Scientist: The surface our minibinder covers is a patch of helices, loops and strands on a bacterial NadR/Ttd14 AAA domain-containing protein.

The target is: MNHLFVLTGGPGGGKTALLDALAERGYRVVPESARSIIKERLAAELSPRPDPVAFAQDILKSDIEKYRSVAVGEQATFFDRGVLDALYMLNAESALSRADIANYVQMILYNPVVFLLPPWEDIYAIDSERDQTFEESLEVFEGMKSWYSQWGYKTLEVPRDTVEERATFILQRLENL

The 67-residue starting binder is: SEEELNVRYREVLRRLFKKGIVSPDAIIDGLKAELKEVEKDGSPEARAFAEYLKEKIEEMEEIARAQ

Backbone model:
């Protein structure tokens, strides 16, 4: 059984709190790459406004390295976004052919079930600093759902509930897999 | 089980990808060809997988229409 699980979706789904709860329960969590890449770029004063294609390529490289570092073994591992999220970004920029994407999909294998976190209107509305509307967050969520599905994954939406109940939902599904 | 069906489905997709069949329209054609082969087997397992493939073909057709 493949024990490498992806949590993904658009913004506003409560993914950080849920991953923290899984880590508190003793599960390995692999953090997303974008934040550390932005931090590294800002510290170097090299690129205050990164090129979208170069940024997505850096994320892809980082996510592949993280995948390879944990792929051996049977320890249950939750990824804060997957390699396919970076491929989605590159595809949106027309920076990869579908043949190239298919090659990555064949080399990087997560558990067949991917957990999707739909955005919550109440949580999203509290973050007034965002330029993106709740409707745009839903579009990203639906796009990511379709993306994982077309590359062969089964998507499973995590219900809107308390953080602890959401963590329990995920862990029960692991036992059924 | 549903997991077993999805694992088998991913194996079908991997075979298509190795042949360079990667666009939604081409994948649909490949899945329809696989469905025809699966339907020749009358076992309950084969019937369950055939229904799963039909669902996946419909999903891919929706994706192709959205492009």
């Amino acid at each position: 059984m493949n024990h490498l699980f992806v949590l993904t979706g658009g913004p506003g789904g409560g993914k950080t709190a849920l991953l923290d709860a899984l880590a508190e329960r003793g599960y390995r969590v692999v953090p997303e790459s974008a934040r550390s890449i932005i931090k590294e770029r800002l510290a170097a004063e090299l690129s205050p406004r990164p090129d979208p294609v170069a940024f997505a390529q850096d994320i892809l490289k980082s996510d592949i390295e993280k995948y390879r570092s944990v792929a051996v073994g049977e320890q249950a591992t939750f990824f804060d976004r997957g390699v396919l999220d970076a491929l989605y970004m590159l595809n949106a920029e027309s920076a990869l052919s579908r043949a190239d994407i298919a090659n990555y999909v064949q080399m990087i294998l997560y558990n067949p079930v991917v957990f999707l976190l739909p955005p919550w209107e109440d949580i999203y509305a509290i973050d007034s600093e965002r330029d993106q509307t709740f409707e745009e967050s839903l579009e990203v969520f639906e796009g990511m759902k379709s993306w994982y599905s077309q590359w062969g994954y089964k998507t499973l939406e995590v219900p809107r509930d308390t953080v602890e109940e959401r963590a329990t939902f995920i862990l029960q599904r692991l036992e059924n897999l | 089980s549903e997991e077993e069906l999805n694992v088998r489905y991913r194996e079908v997709l991997r075979r298509l990808f190795k042949k360079g069949i990667v666009s939604p329209d081409a994948i649909i054609d490949g899945l329809k060809a696989e469905l025809k082969e699966v339907e020749k087997d009358g076992s309950p397992e084969a019937r369950a997988f055939a229904e799963y493939l039909k669902e996946k073909i419909e999903e891919m057709e929706e994706i192709a229409r959205a492009q």

Colleague: Every structure and outcome here is a computed prediction, with no lab measurement behind it. Each step compares one binder substitution with the best design so far.

Scientist: Is aspartate in place of Arg10 a help, a hindrance, or neither?

Colleague: A large predicted hindrance. Arg10, in the binder's first helix, hydrogen-bonds to the backbone of target Tyr110 and rests against Pro112 and Gly152. With aspartate, no reliable binding pose emerges. A short, negative side chain probably suits those backbone carbonyls poorly.

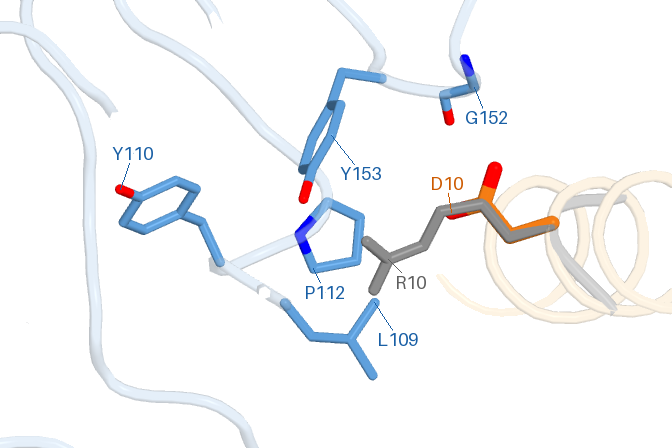
Aspartate (orange) in place of Arg10 (gray), overlaid on the earlier pose, with target Tyr110, Pro112 and Gly152 in blue. The close-ups each come from a single predicted structure, whose polar contacts are dashed; the description keeps to bonds found in a majority of the models.

Scientist: Is glutamate in place of Leu13 favourable or unfavourable?

Colleague: Strongly unfavourable, as modelled. This first-helix leucine only grazes target Trp151 and Gly152, yet glutamate leaves the binder's placement uncertain. Partly burying a charge may be the cost.

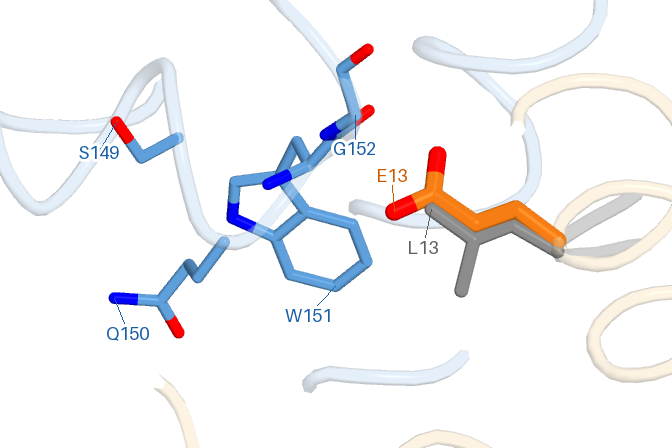
Glutamate in place of Leu13, overlaid on the earlier pose, near target Trp151 and Gly152.

Scientist: How does aspartate in place of Glu2 change binding?

Colleague: It erodes predicted binding. Glu2, at the start of the first helix, forms a salt bridge with target Lys154. Aspartate keeps the charge but yields no dependable complex, suggesting that glutamate's extra reach matters.

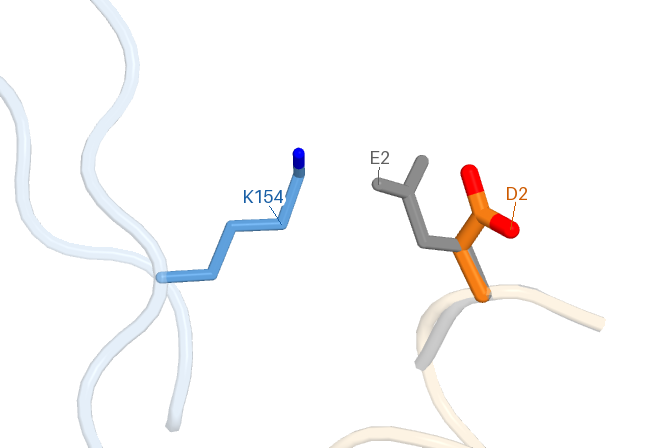
Aspartate in place of Glu2, overlaid on the earlier pose, near target Lys154.

Scientist: What's the likely effect of phenylalanine in place of Val22?

Colleague: A large predicted loss. Val22, in a binder loop, touches target Arg98 and Ala99, and its backbone hydrogen-bonds to that arginine. The variant has no convincing pose, perhaps because the ring crowds this close approach.

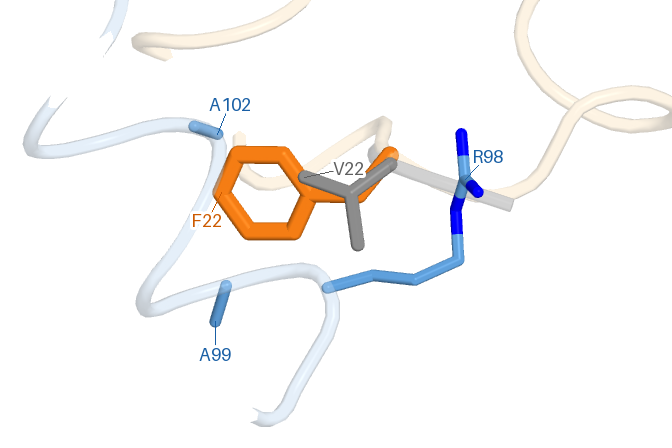
Phenylalanine in place of Val22, with target Arg98, Ala99 and Ala102.

Scientist: Would skipping alanine in place of Pro24 mean missing a better binder?

Colleague: No, predicted binding falls sharply. Pro24, in the second helix, lies against target Arg98, and with alanine the binder cannot be placed reliably. Proline may supply both packing and useful backbone rigidity.

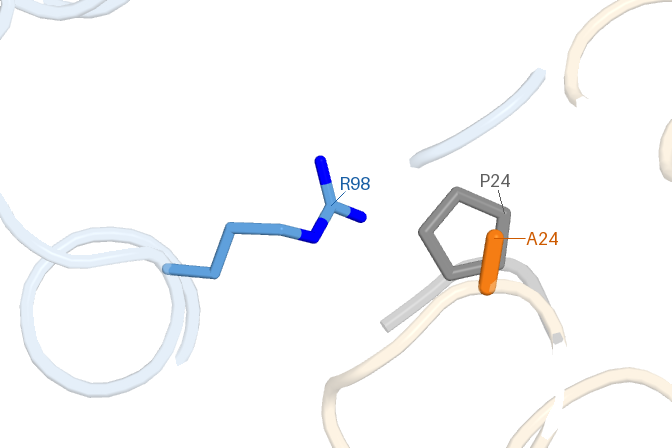
Alanine in place of Pro24, overlaid on the earlier pose, near target Arg98.

Scientist: What's your verdict on isoleucine in place of Phe17?

Colleague: A major hindrance in the prediction. This first-helix ring nestles against target Ala102, Gln106 and Trp151. Isoleucine gives no trustworthy pose, so being hydrophobic seems insufficient without the ring's breadth.

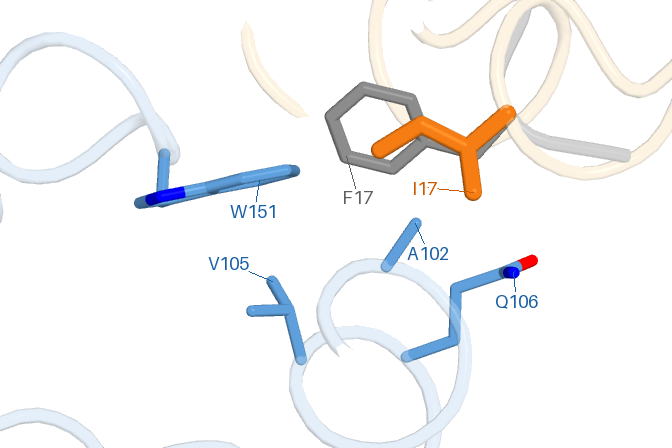
Isoleucine in place of Phe17, overlaid on the earlier pose, near target Ala102, Gln106 and Trp151.

Scientist: Is glutamine in place of Ile63 favourable or unfavourable?

Colleague: Unfavourable, as computed. Ile63, in the third helix, leans on target Gln150, while glutamine leaves the arrangement unresolved. A polar side chain may replace that packing poorly.

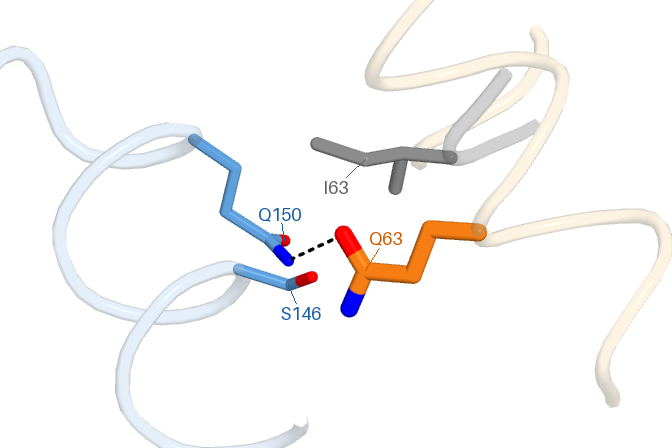
Glutamine in place of Ile63, with target Ser146 and Gln150.

Scientist: How does methionine in place of Ile63 change binding?

Colleague: It weakens predicted binding, again without a reliable pose. Methionine is nonpolar too, which suggests that isoleucine's compact, branched shape matters against target Gln150.

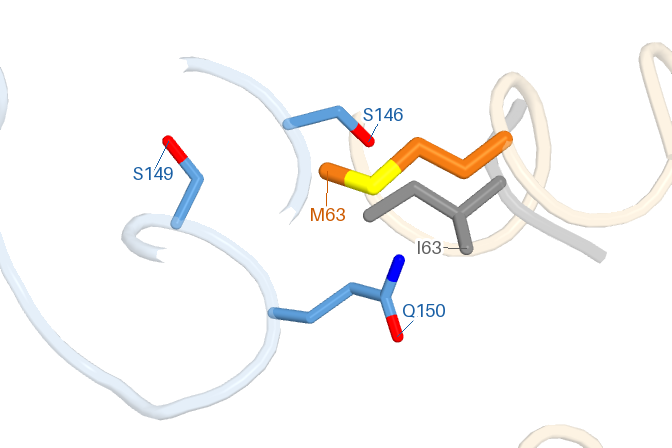
Methionine in place of Ile63, with target Ser146, Ser149 and Gln150.

Scientist: What should I expect from glutamate in place of Tyr9?

Colleague: A large predicted loss. This first-helix tyrosine only brushes target Gly152, yet with glutamate the complex becomes uncertain. That light contact doesn't explain so large an effect.

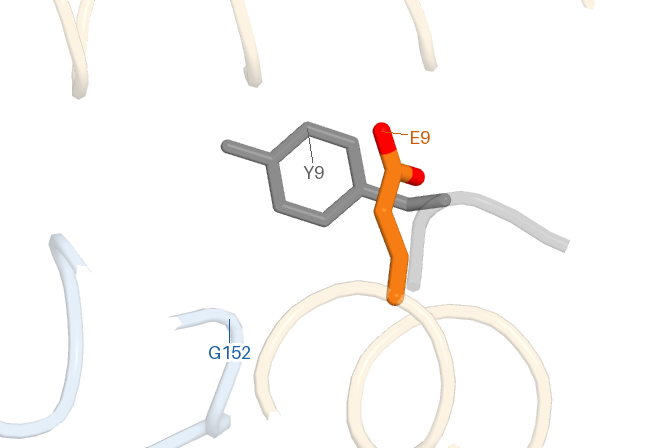
Glutamate in place of Tyr9, overlaid on the earlier pose, near target Gly152.

Scientist: Would skipping leucine in place of Glu3 mean missing a better binder?

Colleague: Yes, it is predicted to bind better. This first-helix position switches from touching target Met1 to target Leu177, and leucine plausibly suits such nonpolar neighbours. Binder Glu59 also gains a hydrogen bond to target Ser149. Leu3 carries forward.

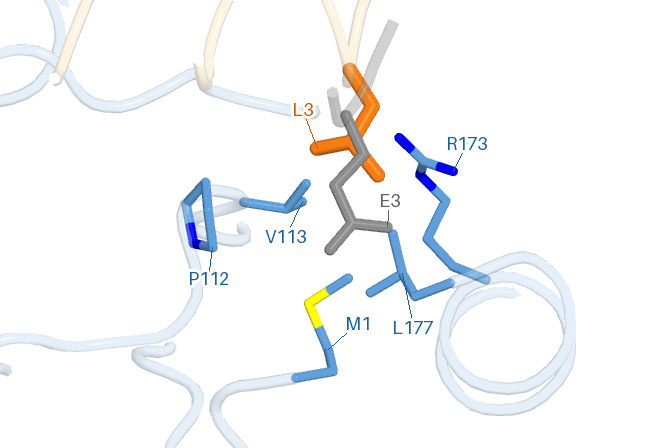
Leucine in place of Glu3, with target Met1, Pro112 and Leu177.

Scientist: Does leucine in place of Glu59 help, hinder, or neither?

Colleague: It greatly hinders modelled binding. Leucine cannot make that hydrogen bond from the third helix to target Ser149, and no credible pose remains. The position appears to need a polar group.

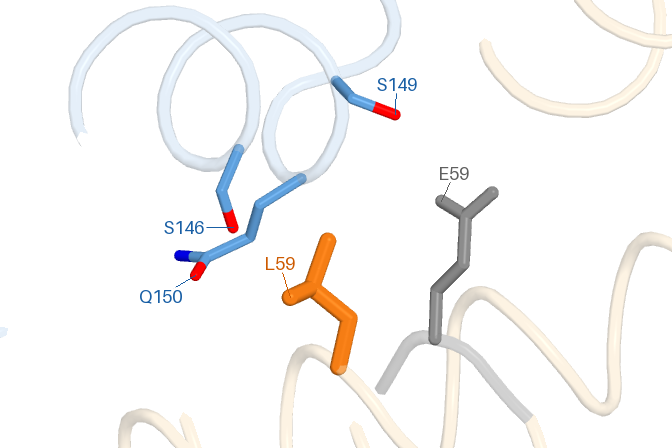
Leucine in place of Glu59, with target Ser146, Ser149 and Gln150.

Scientist: Is glutamine in place of Met60 favourable or unfavourable?

Colleague: Favourable, as predicted. In the third helix, glutamine keeps methionine's packing against target Gln150 and adds hydrogen bonds to the backbone of Ser149 and Gln150. Its amide probably accounts for the gain, though packing also shifts elsewhere. Gln60 joins the best design so far.

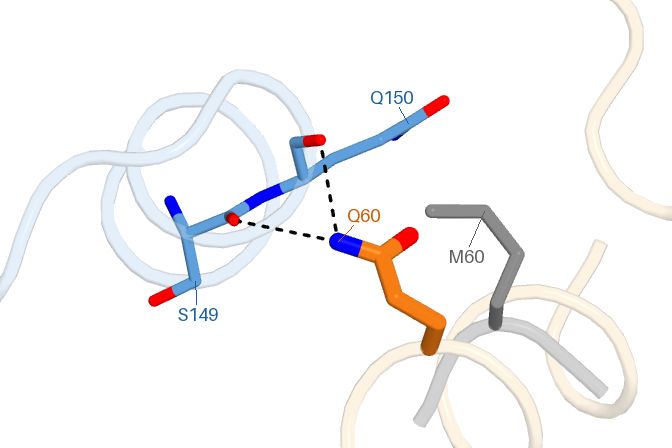
Glutamine in place of Met60, with target Ser149 and Gln150.

Scientist: How does glutamate in place of Ser23 change binding?

Colleague: It boosts predicted binding. Either loop residue only skims target Arg98. Elsewhere, binder Val22 gains contact with target Ala102, and binder Arg10 loses a hydrogen bond to target Tyr153. Attraction to Arg98's positive charge is plausible, but the contacts don't settle it. Glu23 stays.

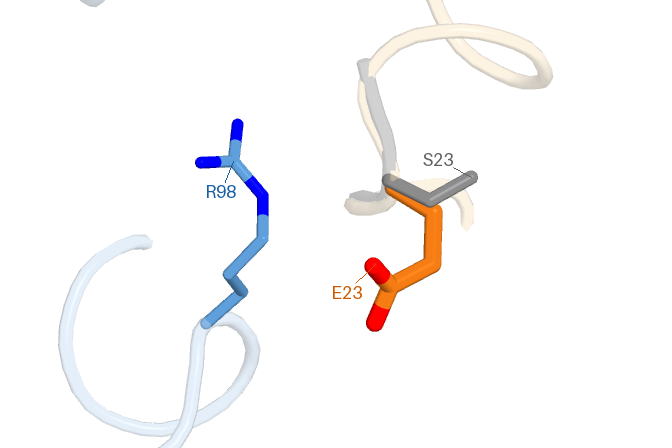
Glutamate in place of Ser23, with target Arg98.

Scientist: What's the likely effect of glutamine in place of Arg10?

Colleague: A predicted gain. Arginine's hydrogen bond to the target backbone at Tyr110 gives way to glutamine's at Gly152. Binder Asn6 also bonds there, and binder Arg14 moves a backbone bond from target Gln106 to Val105. Positive charge seems dispensable, while an amide can still donate hydrogen bonds, unlike aspartate. Gln10 carries forward.

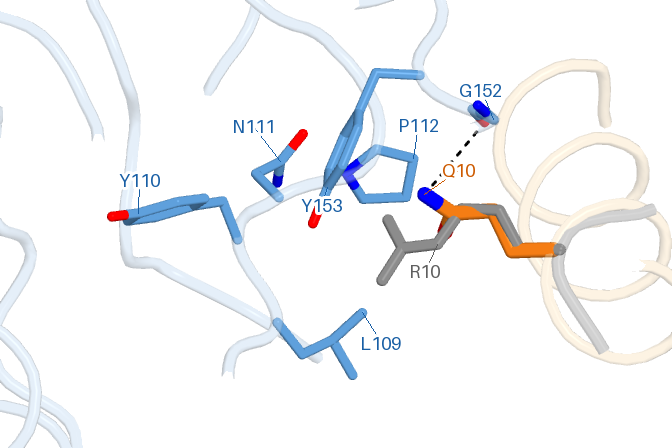
Glutamine in place of Arg10, with target Tyr110, Pro112, Gly152 and Tyr153.

Scientist: Would skipping tyrosine in place of Gln10 mean missing a better binder?

Colleague: No, predicted binding declines steeply. The ring lies against target Leu109, Gly152 and Tyr153, but glutamine's hydrogen bond to the Gly152 backbone is gone. Extra packing apparently cannot make up for it.

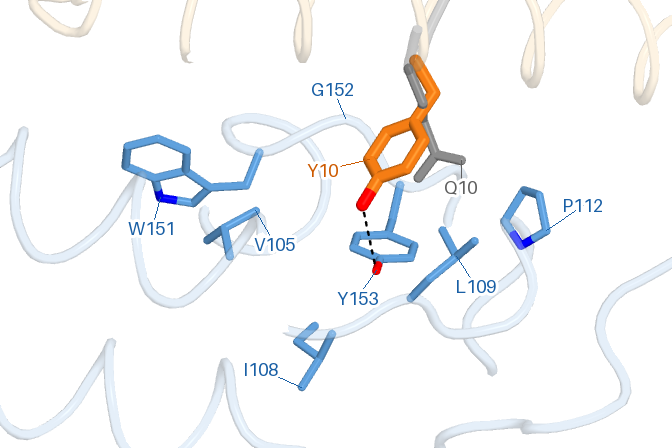
Tyrosine in place of Gln10, with target Leu109, Gly152 and Tyr153.

Scientist: What's your verdict on tryptophan in place of Leu13?

Colleague: A large predicted hindrance. Where leucine makes only light contact, tryptophan presses on target Gln150, Trp151 and Gly152, and binder Asn6 and Gln10 both lose their hydrogen bonds to Gly152. Its bulk may push those neighbours out of position.

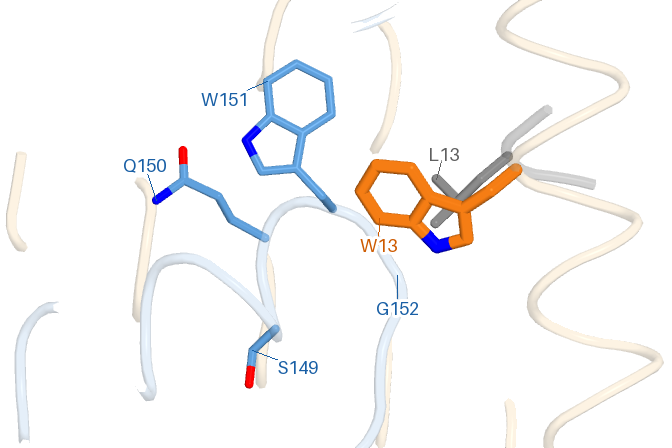
Tryptophan in place of Leu13, with target Gln150, Trp151 and Gly152.

Scientist: Is threonine in place of Val22 favourable or unfavourable?

Colleague: Neither; the prediction looks neutral. Threonine keeps the backbone hydrogen bond to target Arg98 and the contacts with Arg98, Ala99 and Ala102, presumably because it shares valine's size and branching. The best design so far retains Val22.

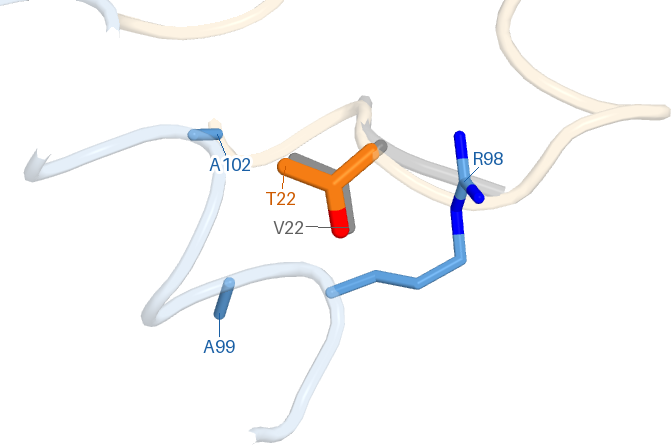
Threonine in place of Val22, with target Arg98, Ala99 and Ala102.

Scientist: How does arginine in place of Ile63 change binding?

Colleague: It severely erodes predicted binding. Arginine still touches target Ser149 and Gln150 and adds a hydrogen bond to Ser146. However, binder Arg14 and Gln60 lose their bonds to the target backbone at Ile108 and Ser149, respectively. As with glutamine and methionine, a longer, flexible side chain seems ill suited here.

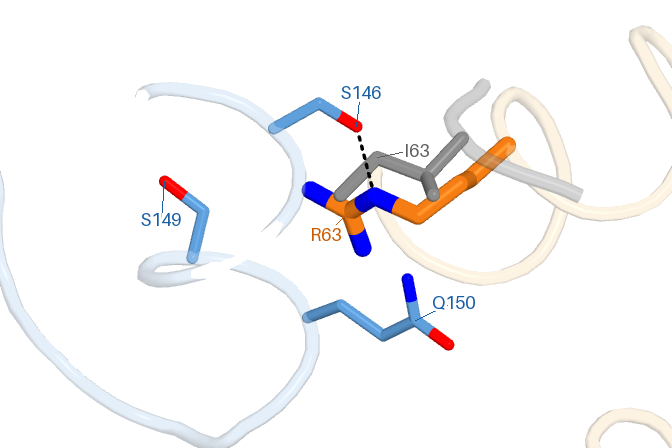
Arginine in place of Ile63, with target Ser146, Ser149 and Gln150.

Scientist: Which design ranks best overall?

Colleague: The one carrying Leu3, Gln10, Glu23 and Gln60. It is predicted to bind far better than the start, with a confidently modelled interface.

Its sequence is: SELELNVRYQEVLRRLFKKGIVEPDAIIDGLKAELKEVEKDGSPEARAFAEYLKEKIEEQEEIARAQ

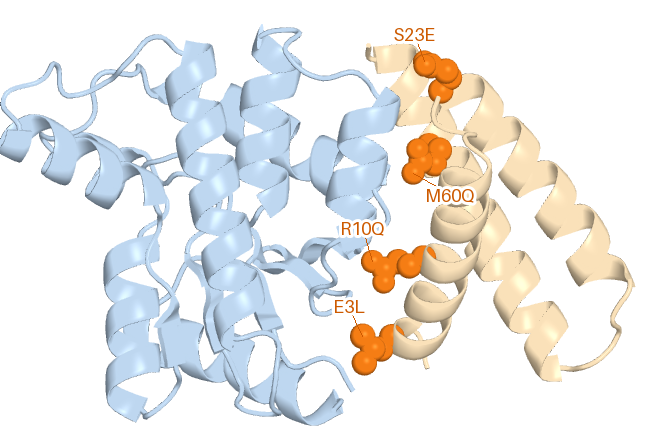
The final complex, with the target pale blue, the binder pale orange and side chains differing from the start as orange spheres.

Scientist: So what does this target want from a binder?

Colleague: The predictions favour hydrogen bonds to its backbone: from binder Asn6 and Gln10 to target Gly152, from binder Arg14 to target Val105 and Ile108, and from binder Gln60 to target Ser149 and Gln150. They also favour glutamate at binder position 2, reaching target Lys154, and at positions 23 and 59.

For packing, they favour a binder with leucine at 3 and 13, aromatic rings at 9 and 17, a small branched residue at 22, proline at 24 and isoleucine at 63.

They argue against acidic side chains at 9, 10 and 13, large rings at 10, 13 and 22, a shorter acid at 2, leucine at 59, and long, flexible residues at 63. On this surface, added contact seems a poor trade when it costs hydrogen bonds to the target's backbone.